# Reading a nanobody interface, edit by edit

The target is a DNA-binding NarL/FixJ family response regulator from an unclassified Sphingobacterium.

Target sequence: MKSSIFIDGQIGIRIVDDSAIYRRLLSLLIEKDDRFLLLGVFNSGYDLISNMKDTCFSPSVCLLDILMPKYNGVETSRLLQINYPNIISYGLSTLHDGLMVQQMYQNGVKQVFQKGNYQLAYFLDVIYDDCSKIMD

Starting nanobody, numbered sequentially along its chain: EVQLVESGGGLVQAGGSLRLSCAASGFTGRILGAYWYRQAPGKEREWVAAINSKDRTKYADSVKGRFTISRDNSKNTVYLQMNSLKPEDTAVYYCNVQILTDDYVMKSYWGQGTQVTVSS

Predicted starting complex, target first:
Amino acid sequence: MKSSIFIDGQIGIRIVDDSAIYRRLLSLLIEKDDRFLLLGVFNSGYDLISNMKDTCFSPSVCLLDILMPKYNGVETSRLLQINYPNIISYGLSTLHDGLMVQQMYQNGVKQVFQKGNYQLAYFLDVIYDDCSKIMD
Amino acid sequence: EVQLVESGGGLVQAGGSLRLSCAASGFTGRILGAYWYRQAPGKEREWVAAINSKDRTKYADSVKGRFTISRDNSKNTVYLQMNSLKPEDTAVYYCNVQILTDDYVMKSYWGQGTQVTVSS
């Protein structure tokens, strides 16, 4: 039985991105993929953290946009690492390498994906494979 | 502007059944998911049941097999069917509804609560 990251055989995902276009694209991709369950969509790290005050009954995945005007991805990942260690975080960046990407890794982010329209479905495959390995 | 109205509570004898409703209005977008919580006097609020965007459900161990969460998106209403009620189920029951707006931002709203009292 897979117990640590799966909810009835599905991986729960929360999205934080300040772009309505990316929130929509990611949400639609996640909703059509039976491996995943969309748990939330937020336009700021602050709203994500506020939503997580209730108990997370199983671990979940967060996709964090790095460049956001309020709580950016670095600040958000730090708070998640401290307050919600059962959350597995991934970054979304228009930058491939940089200081913010390194800071995300220091905060326990598992991988930072580079944004691209045709790469979004690939991110879900990587996340699924990673979560399946954790269950092994 | 968003309003959640819980109803269906009341007094029932142990072993009985109640159906709680949580009707949502005053919003655009769609219901992404919902939760039921309860709070007994002098105790902390506890999670009871959840339903997600794909109609998958999850329950606290104390209510598994007795309670069923469901929803009707055409009425923007979430339900909790409570069977085989026990005195330990006595509490104020709250719904929490997660609404996904047209610009894809999720917001959560709480109802005012409805009392359920189970007499022995």

All structures and binding effects here come from computation rather than measurement.

## CDR3 and CDR1

Binder Leu100, in CDR3, rests against target Val41. Is Leu100 to Ser predicted to hurt binding?

Result: Yes, it hurts predicted binding severely, and the starting design remains the running best. The variant cannot be placed reliably on the target. A small, polar serine probably cannot replace leucine's hydrophobic cover over Val41.

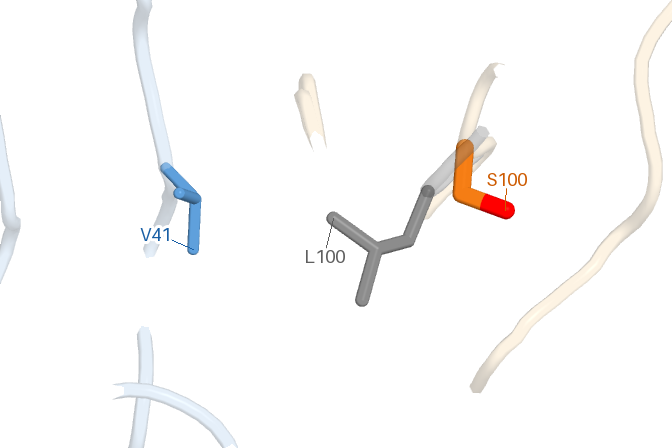
Binder Leu100 to Ser beside target Val41, with the old side chain gray, the new one orange and the target blue. Dashes in these pictures mark polar contacts in a single prediction; the text goes by what most predictions agree on, which may be fewer bonds.

Neither binder Gly33 in CDR1 nor Thr101 in CDR3 makes a consistent target contact. Do Gly33 to Leu and Thr101 to Asp together compromise modelled binding?

Result: No, they are a predicted improvement, and both are carried forward. Leu33 reaches target Phe6 and Leu39, while Asp101 still has no steady partner. Binder Lys58 also meets target Ile5, and binder Gln98 hydrogen-bonds to target Asn51. Filling a hydrophobic gap is a plausible explanation, but the edits' contributions cannot be separated.

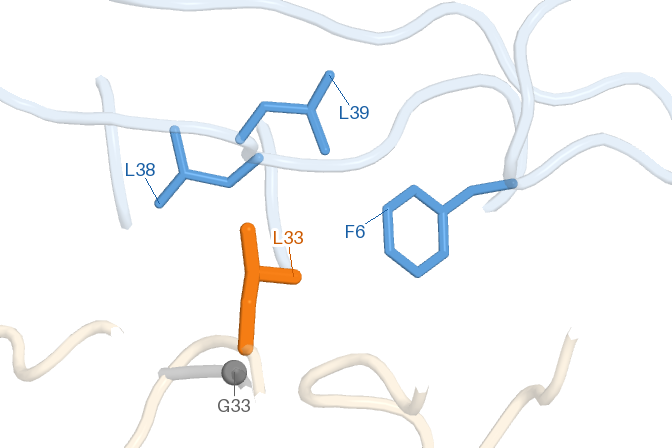
Binder Gly33 to Leu with target Phe6, Leu38 and Leu39.

Binder Tyr104 lies against target helix residues Arg23, Arg24 and Ser27, and its backbone hydrogen-bonds to Arg23. A colleague expects Tyr104 to Glu to bind more poorly than the running best. Does the prediction agree?

Result: No, predicted binding is comparable, and Tyr104 stays. Glutamate keeps the backbone bond and contact with both arginines, adding a salt bridge to Arg24 and a hydrogen bond to Ser27. These gains may only offset the lost ring and the cost of drawing a charge out of water.

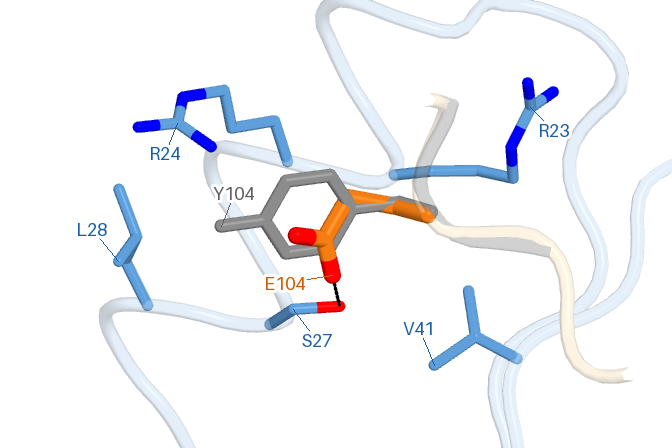
Binder Tyr104 to Glu with target Arg23, Arg24 and Ser27.

## CDR2 and the target's loops

Binder Lys54 forms a salt bridge with target Asp34 and hydrogen-bonds to the backbone of Glu31, while binder Arg56 touches target Gln10. True or false: Lys54 to Arg with Arg56 to Lys would cost some predicted binding.

Result: False; the variant gains predicted binding and becomes the running best. Arg54 keeps the salt bridge, touches target Leu37 and bonds to the target backbone at Ile30, Glu31, Asp33 and Phe36. Lys56 grazes target Asp8, and binder Tyr37 gains a bond to the backbone of target Asp54. The pair may fit these acidic loops better, though arginine's richer contacts do not establish which edit helps.

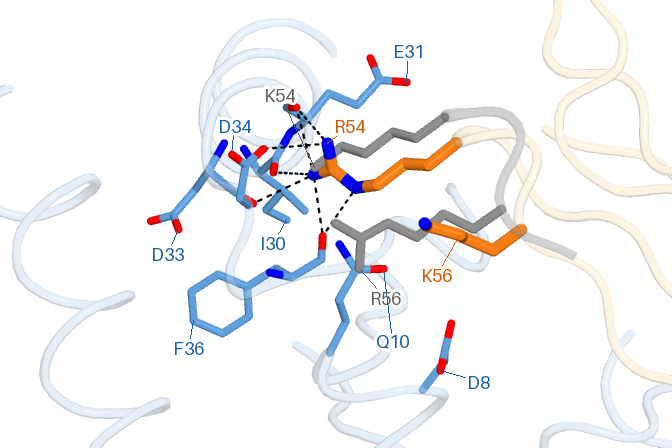
Binder Lys54 to Arg and Arg56 to Lys with target Asp8, Gln10, Glu31 and Asp34.

Binder Lys58 only brushes target Ile7, Asp8 and Phe57. Is the Lys58 to His variant expected to bind worse than the running best?

Result: No, they are computed to be comparable, so Lys58 stays. Histidine settles against target Ile7, Asp8 and Leu37 and hydrogen-bonds to Asp8 and Gln10. However, binder Tyr37 and Arg54 lose bonds to the target backbone, so gains and losses may cancel.

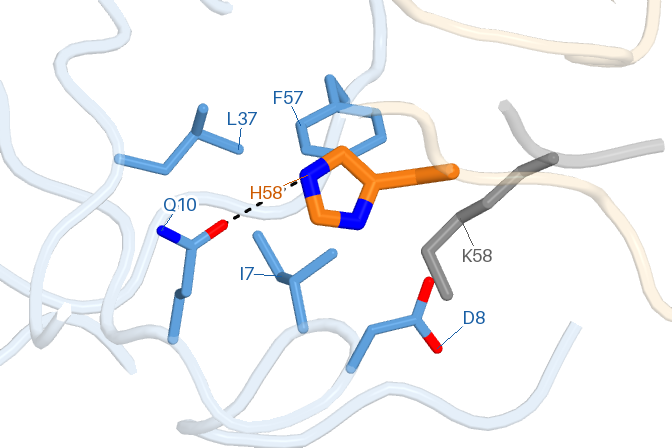
Binder Lys58 to His with target Ile7, Asp8, Gln10 and Leu37.

Binder Asn52 sits against target Leu37. What is the predicted effect of Asn52 to Leu on binding?

Result: Positive. With better predicted binding, this variant becomes the running best. Leu52 contacts target Ile7 and Leu39, binder Ser53 meets target Leu37, and the binder's framework residues Tyr37 and Trp47 meet target Phe57. Leucine probably suits this hydrophobic patch better than a polar amide does.

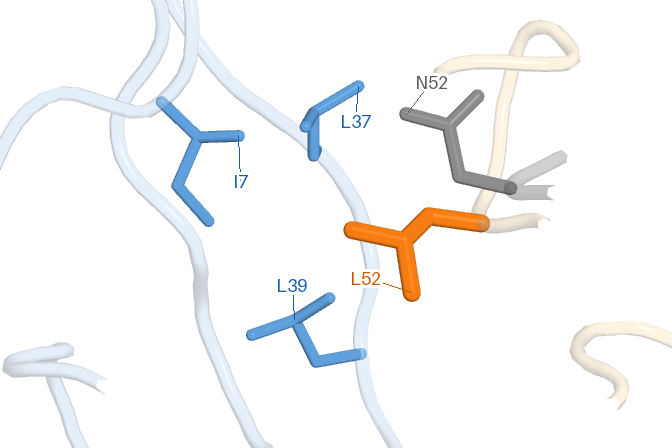
Binder Asn52 to Leu with target Ile7, Leu37 and Leu39.

## The target's helix and neighboring strands

In CDR3, binder Tyr104 still leans on target Arg23, Arg24 and Ser27. Does Tyr104 to Phe hurt modelled binding?

Result: No, modelled binding is essentially unchanged, and tyrosine is kept. Phenylalanine makes the same contacts, including the backbone bond to Arg23, suggesting that the hydroxyl contributes little.

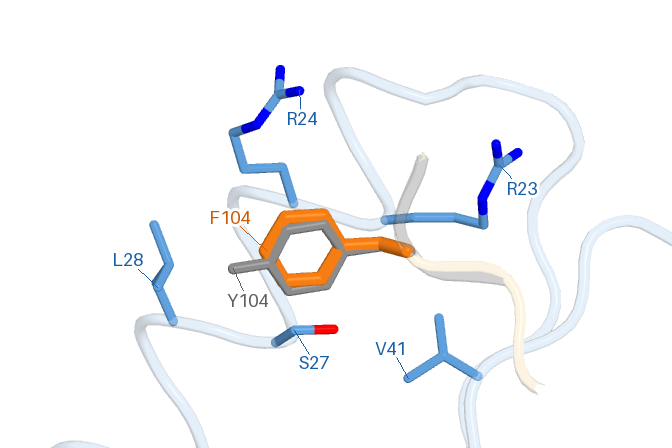
Binder Tyr104 to Phe with target Arg23, Arg24 and Ser27.

Binder Ser53 touches target Leu37 and hydrogen-bonds to the backbone of Leu38. Does Ser53 to Tyr compromise predicted binding relative to the running best?

Result: Yes, predicted binding suffers, and Ser53 stays. Tyrosine gives up those contacts to lie against target Glu31, and binder Arg54 loses its bonds to the backbone of target Asp33 and Phe36. The ring is probably too bulky for serine's niche and shifts the neighboring residue.

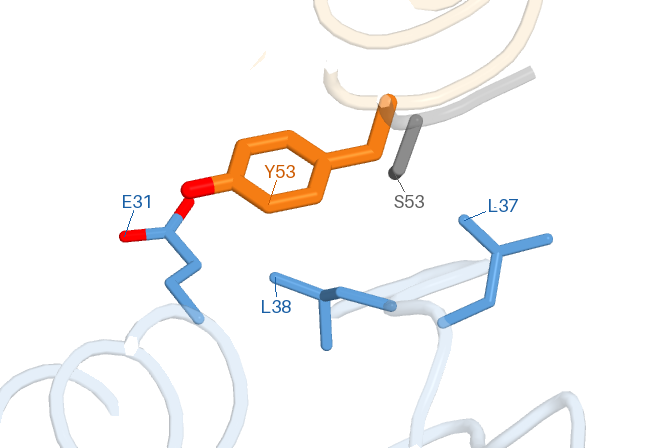
Binder Ser53 to Tyr with target Glu31, Leu37 and Leu38.

Binder Leu33 touches target Leu39, while binder Met106 lies over target Gly40 and Phe42 and pairs backbone to backbone with Val41. A colleague expects poorer binding from Leu33 to Met with Met106 to Lys. Would you agree?

Result: The prediction supports your colleague by a wide margin, and neither edit is kept. Both new residues preserve the old contacts, and Lys106 adds a bond to the backbone of target Leu39. Elsewhere, binder Ser53 and Arg54 lose touch with target Leu37. Partly burying lysine's charge could be costly, but Met33 may share the blame.

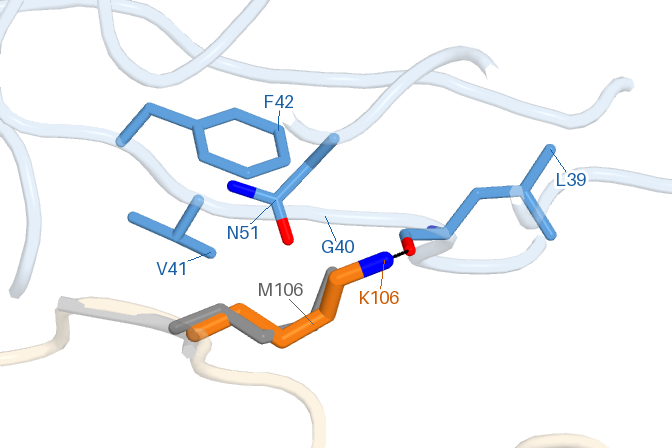
Binder Met106 to Lys with target Leu39, Gly40, Val41 and Phe42.

Binder Leu32, in CDR1, nestles against target Leu38. True or false: Leu32 to Asp would cost some computed binding.

Result: True, much computed binding is lost, so Leu32 stays. Aspartate finds no lasting partner, and salt bridges vanish between binder Arg30 and target Glu31 and between binder Arg54 and target Asp34. A carboxylate probably fits poorly on a hydrophobic spot with acidic neighbors.

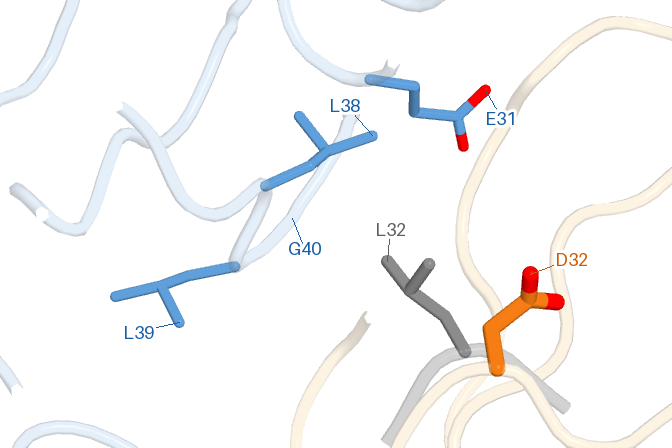
Binder Leu32 to Asp with target Glu31 and Leu38.

Binder Leu100 still covers target Val41. Is the Leu100 to Tyr variant predicted to bind worse than the running best?

Result: Yes, it is predicted to be far worse, and leucine is kept. Tyrosine still touches Val41 and adds a hydrogen bond to target Ser27, but binder Leu32 leaves target Leu38 and binder Arg30 loses its salt bridge. The ring may crowd CDR1 away. Together with the serine variant, this suggests that the site needs both hydrophobicity and moderate size.

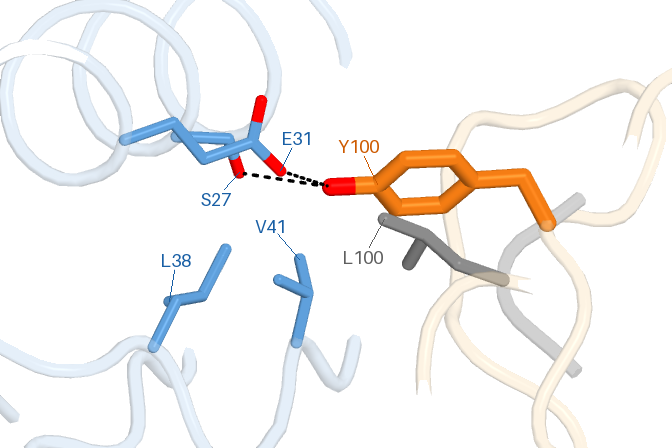
Binder Leu100 to Tyr with target Ser27, Glu31, Leu38 and Val41.

Binder Asp103 hydrogen-bonds through its backbone to target Arg23, and binder Ser108 skims target Asn51. How do Asp103 to Ser and Ser108 to Leu affect predicted binding?

Result: Negatively. Predicted binding falls, and neither edit is kept. Ser103 retains the backbone bond and Leu108 rests on Asn51, but binder Tyr37 and Trp47 both leave target Phe57. Removing a negative charge near arginine or adding bulk beside Asn51 could each be responsible.

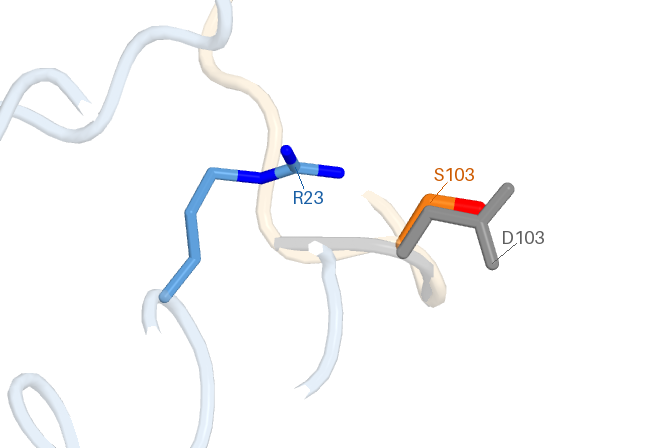
Binder Asp103 to Ser with target Arg23.

## CDR1 and the target's charged patches

Binder Leu33 contacts target Leu39. Binder Arg54 pairs with target Asp34, touches Leu37 and bonds to the nearby backbone. Do Leu33 to Tyr and Arg54 to His hurt predicted binding?

Result: Yes, predicted binding drops sharply, and both edits are discarded. Tyr33 keeps contact with Leu39 and bonds to its backbone, but His54 has no stable target contact, and binder Ser53 loses its hold on target Leu37 and Leu38. A shorter, mostly neutral histidine plausibly cannot engage the acidic loop, although tyrosine's bulk may also matter.

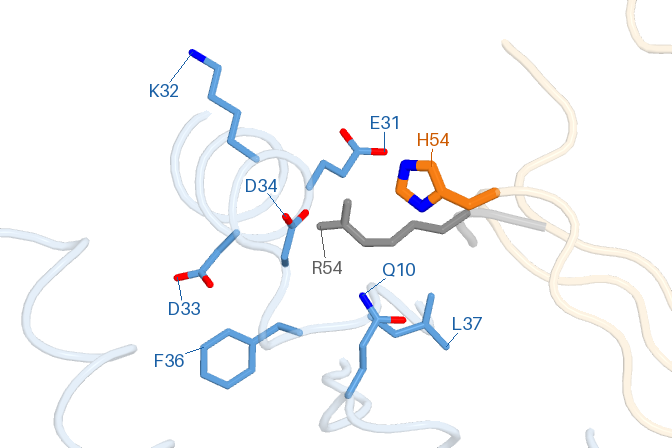
Binder Arg54 to His with target Glu31, Asp33, Asp34 and Phe36.

Besides contacting target Asp34 and Leu37, binder Arg54 bonds to the target backbone at Ile30, Glu31, Asp33 and Phe36. Does Arg54 to Lys alone compromise modelled binding?

Result: No, it roughly matches the running best in the prediction, and Arg54 stays. Lysine lacks the salt bridge and the Ile30 bond, but keeps the other backbone bonds and lies against Glu31 and Leu37. Either long, positive side chain seems adequate. This hints that Lys56 contributes to the earlier paired gain, though position 52 has since changed.

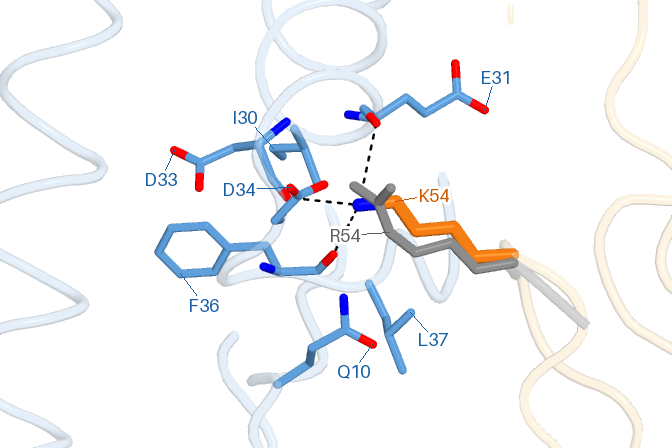
Binder Arg54 to Lys with target Glu31, Asp33, Asp34, Phe36 and Leu37.

Binder Tyr35 touches target Thr55 and Phe57, while binder Tyr104 touches target Arg23, Arg24 and Ser27. A colleague expects Tyr35 to Trp with Tyr104 to Ile to weaken binding. What is your opinion?

Result: Predicted binding is indeed weaker, and both tyrosines stay. Trp35 keeps the same partners, while Ile104 retains the backbone bond to Arg23 and trades target Ser27 for Val41. Binder Tyr37 loses target Phe57, and binder Ser53 loses target Leu37. The larger ring or the branched isoleucine may disturb the fit, but the contacts do not settle which.

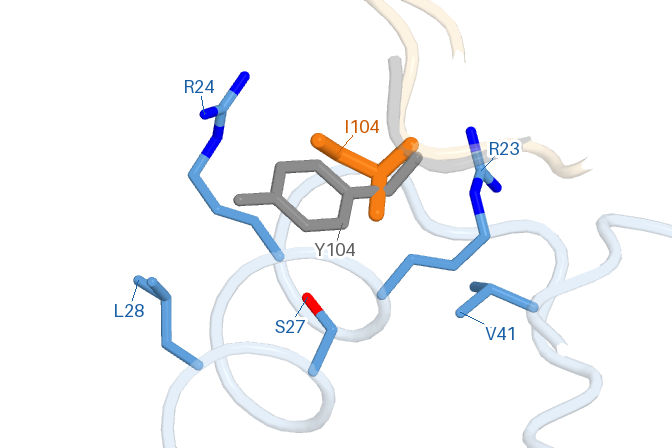
Binder Tyr104 to Ile with target Arg23, Arg24, Ser27 and Val41.

## The whole interface

The overall best design combines Gly33 to Leu, Asn52 to Leu, Lys54 to Arg, Arg56 to Lys and Thr101 to Asp. It is predicted to bind far better than the start, with a confidently modelled interface.

Final sequence: EVQLVESGGGLVQAGGSLRLSCAASGFTGRILLAYWYRQAPGKEREWVAAILSRDKTKYADSVKGRFTISRDNSKNTVYLQMNSLKPEDTAVYYCNVQILDDDYVMKSYWGQGTQVTVSS

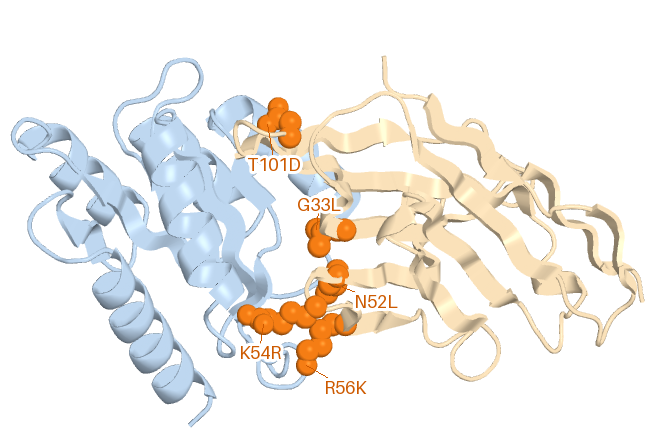
The final complex, with the target pale blue, the binder pale orange and side chains that differ from the start as orange spheres.

The predictions favor medium-sized hydrophobic side chains over target Ile7, Leu38, Leu39 and Val41, supplied by binder leucines 32, 33, 52 and 100. Single edits support all of these except Leu33. Alongside them, the favored design keeps binder Met106 paired with the target strand and binder Tyr35, Tyr37 and Trp47 around target Phe57.

At the polar edge, they favor a small hydrogen-bonding residue at binder position 53 and arginine or lysine at 54, with binder Arg30 still paired to target Glu31. Binder position 104 accepts tyrosine, phenylalanine or glutamate, and 58 accepts lysine or histidine.

They disfavor charged or small polar residues on the hydrophobic patch, and bulky rings at binder positions 53 and 100. An added hydrogen bond offers little predicted benefit when it comes at the expense of neighboring contacts.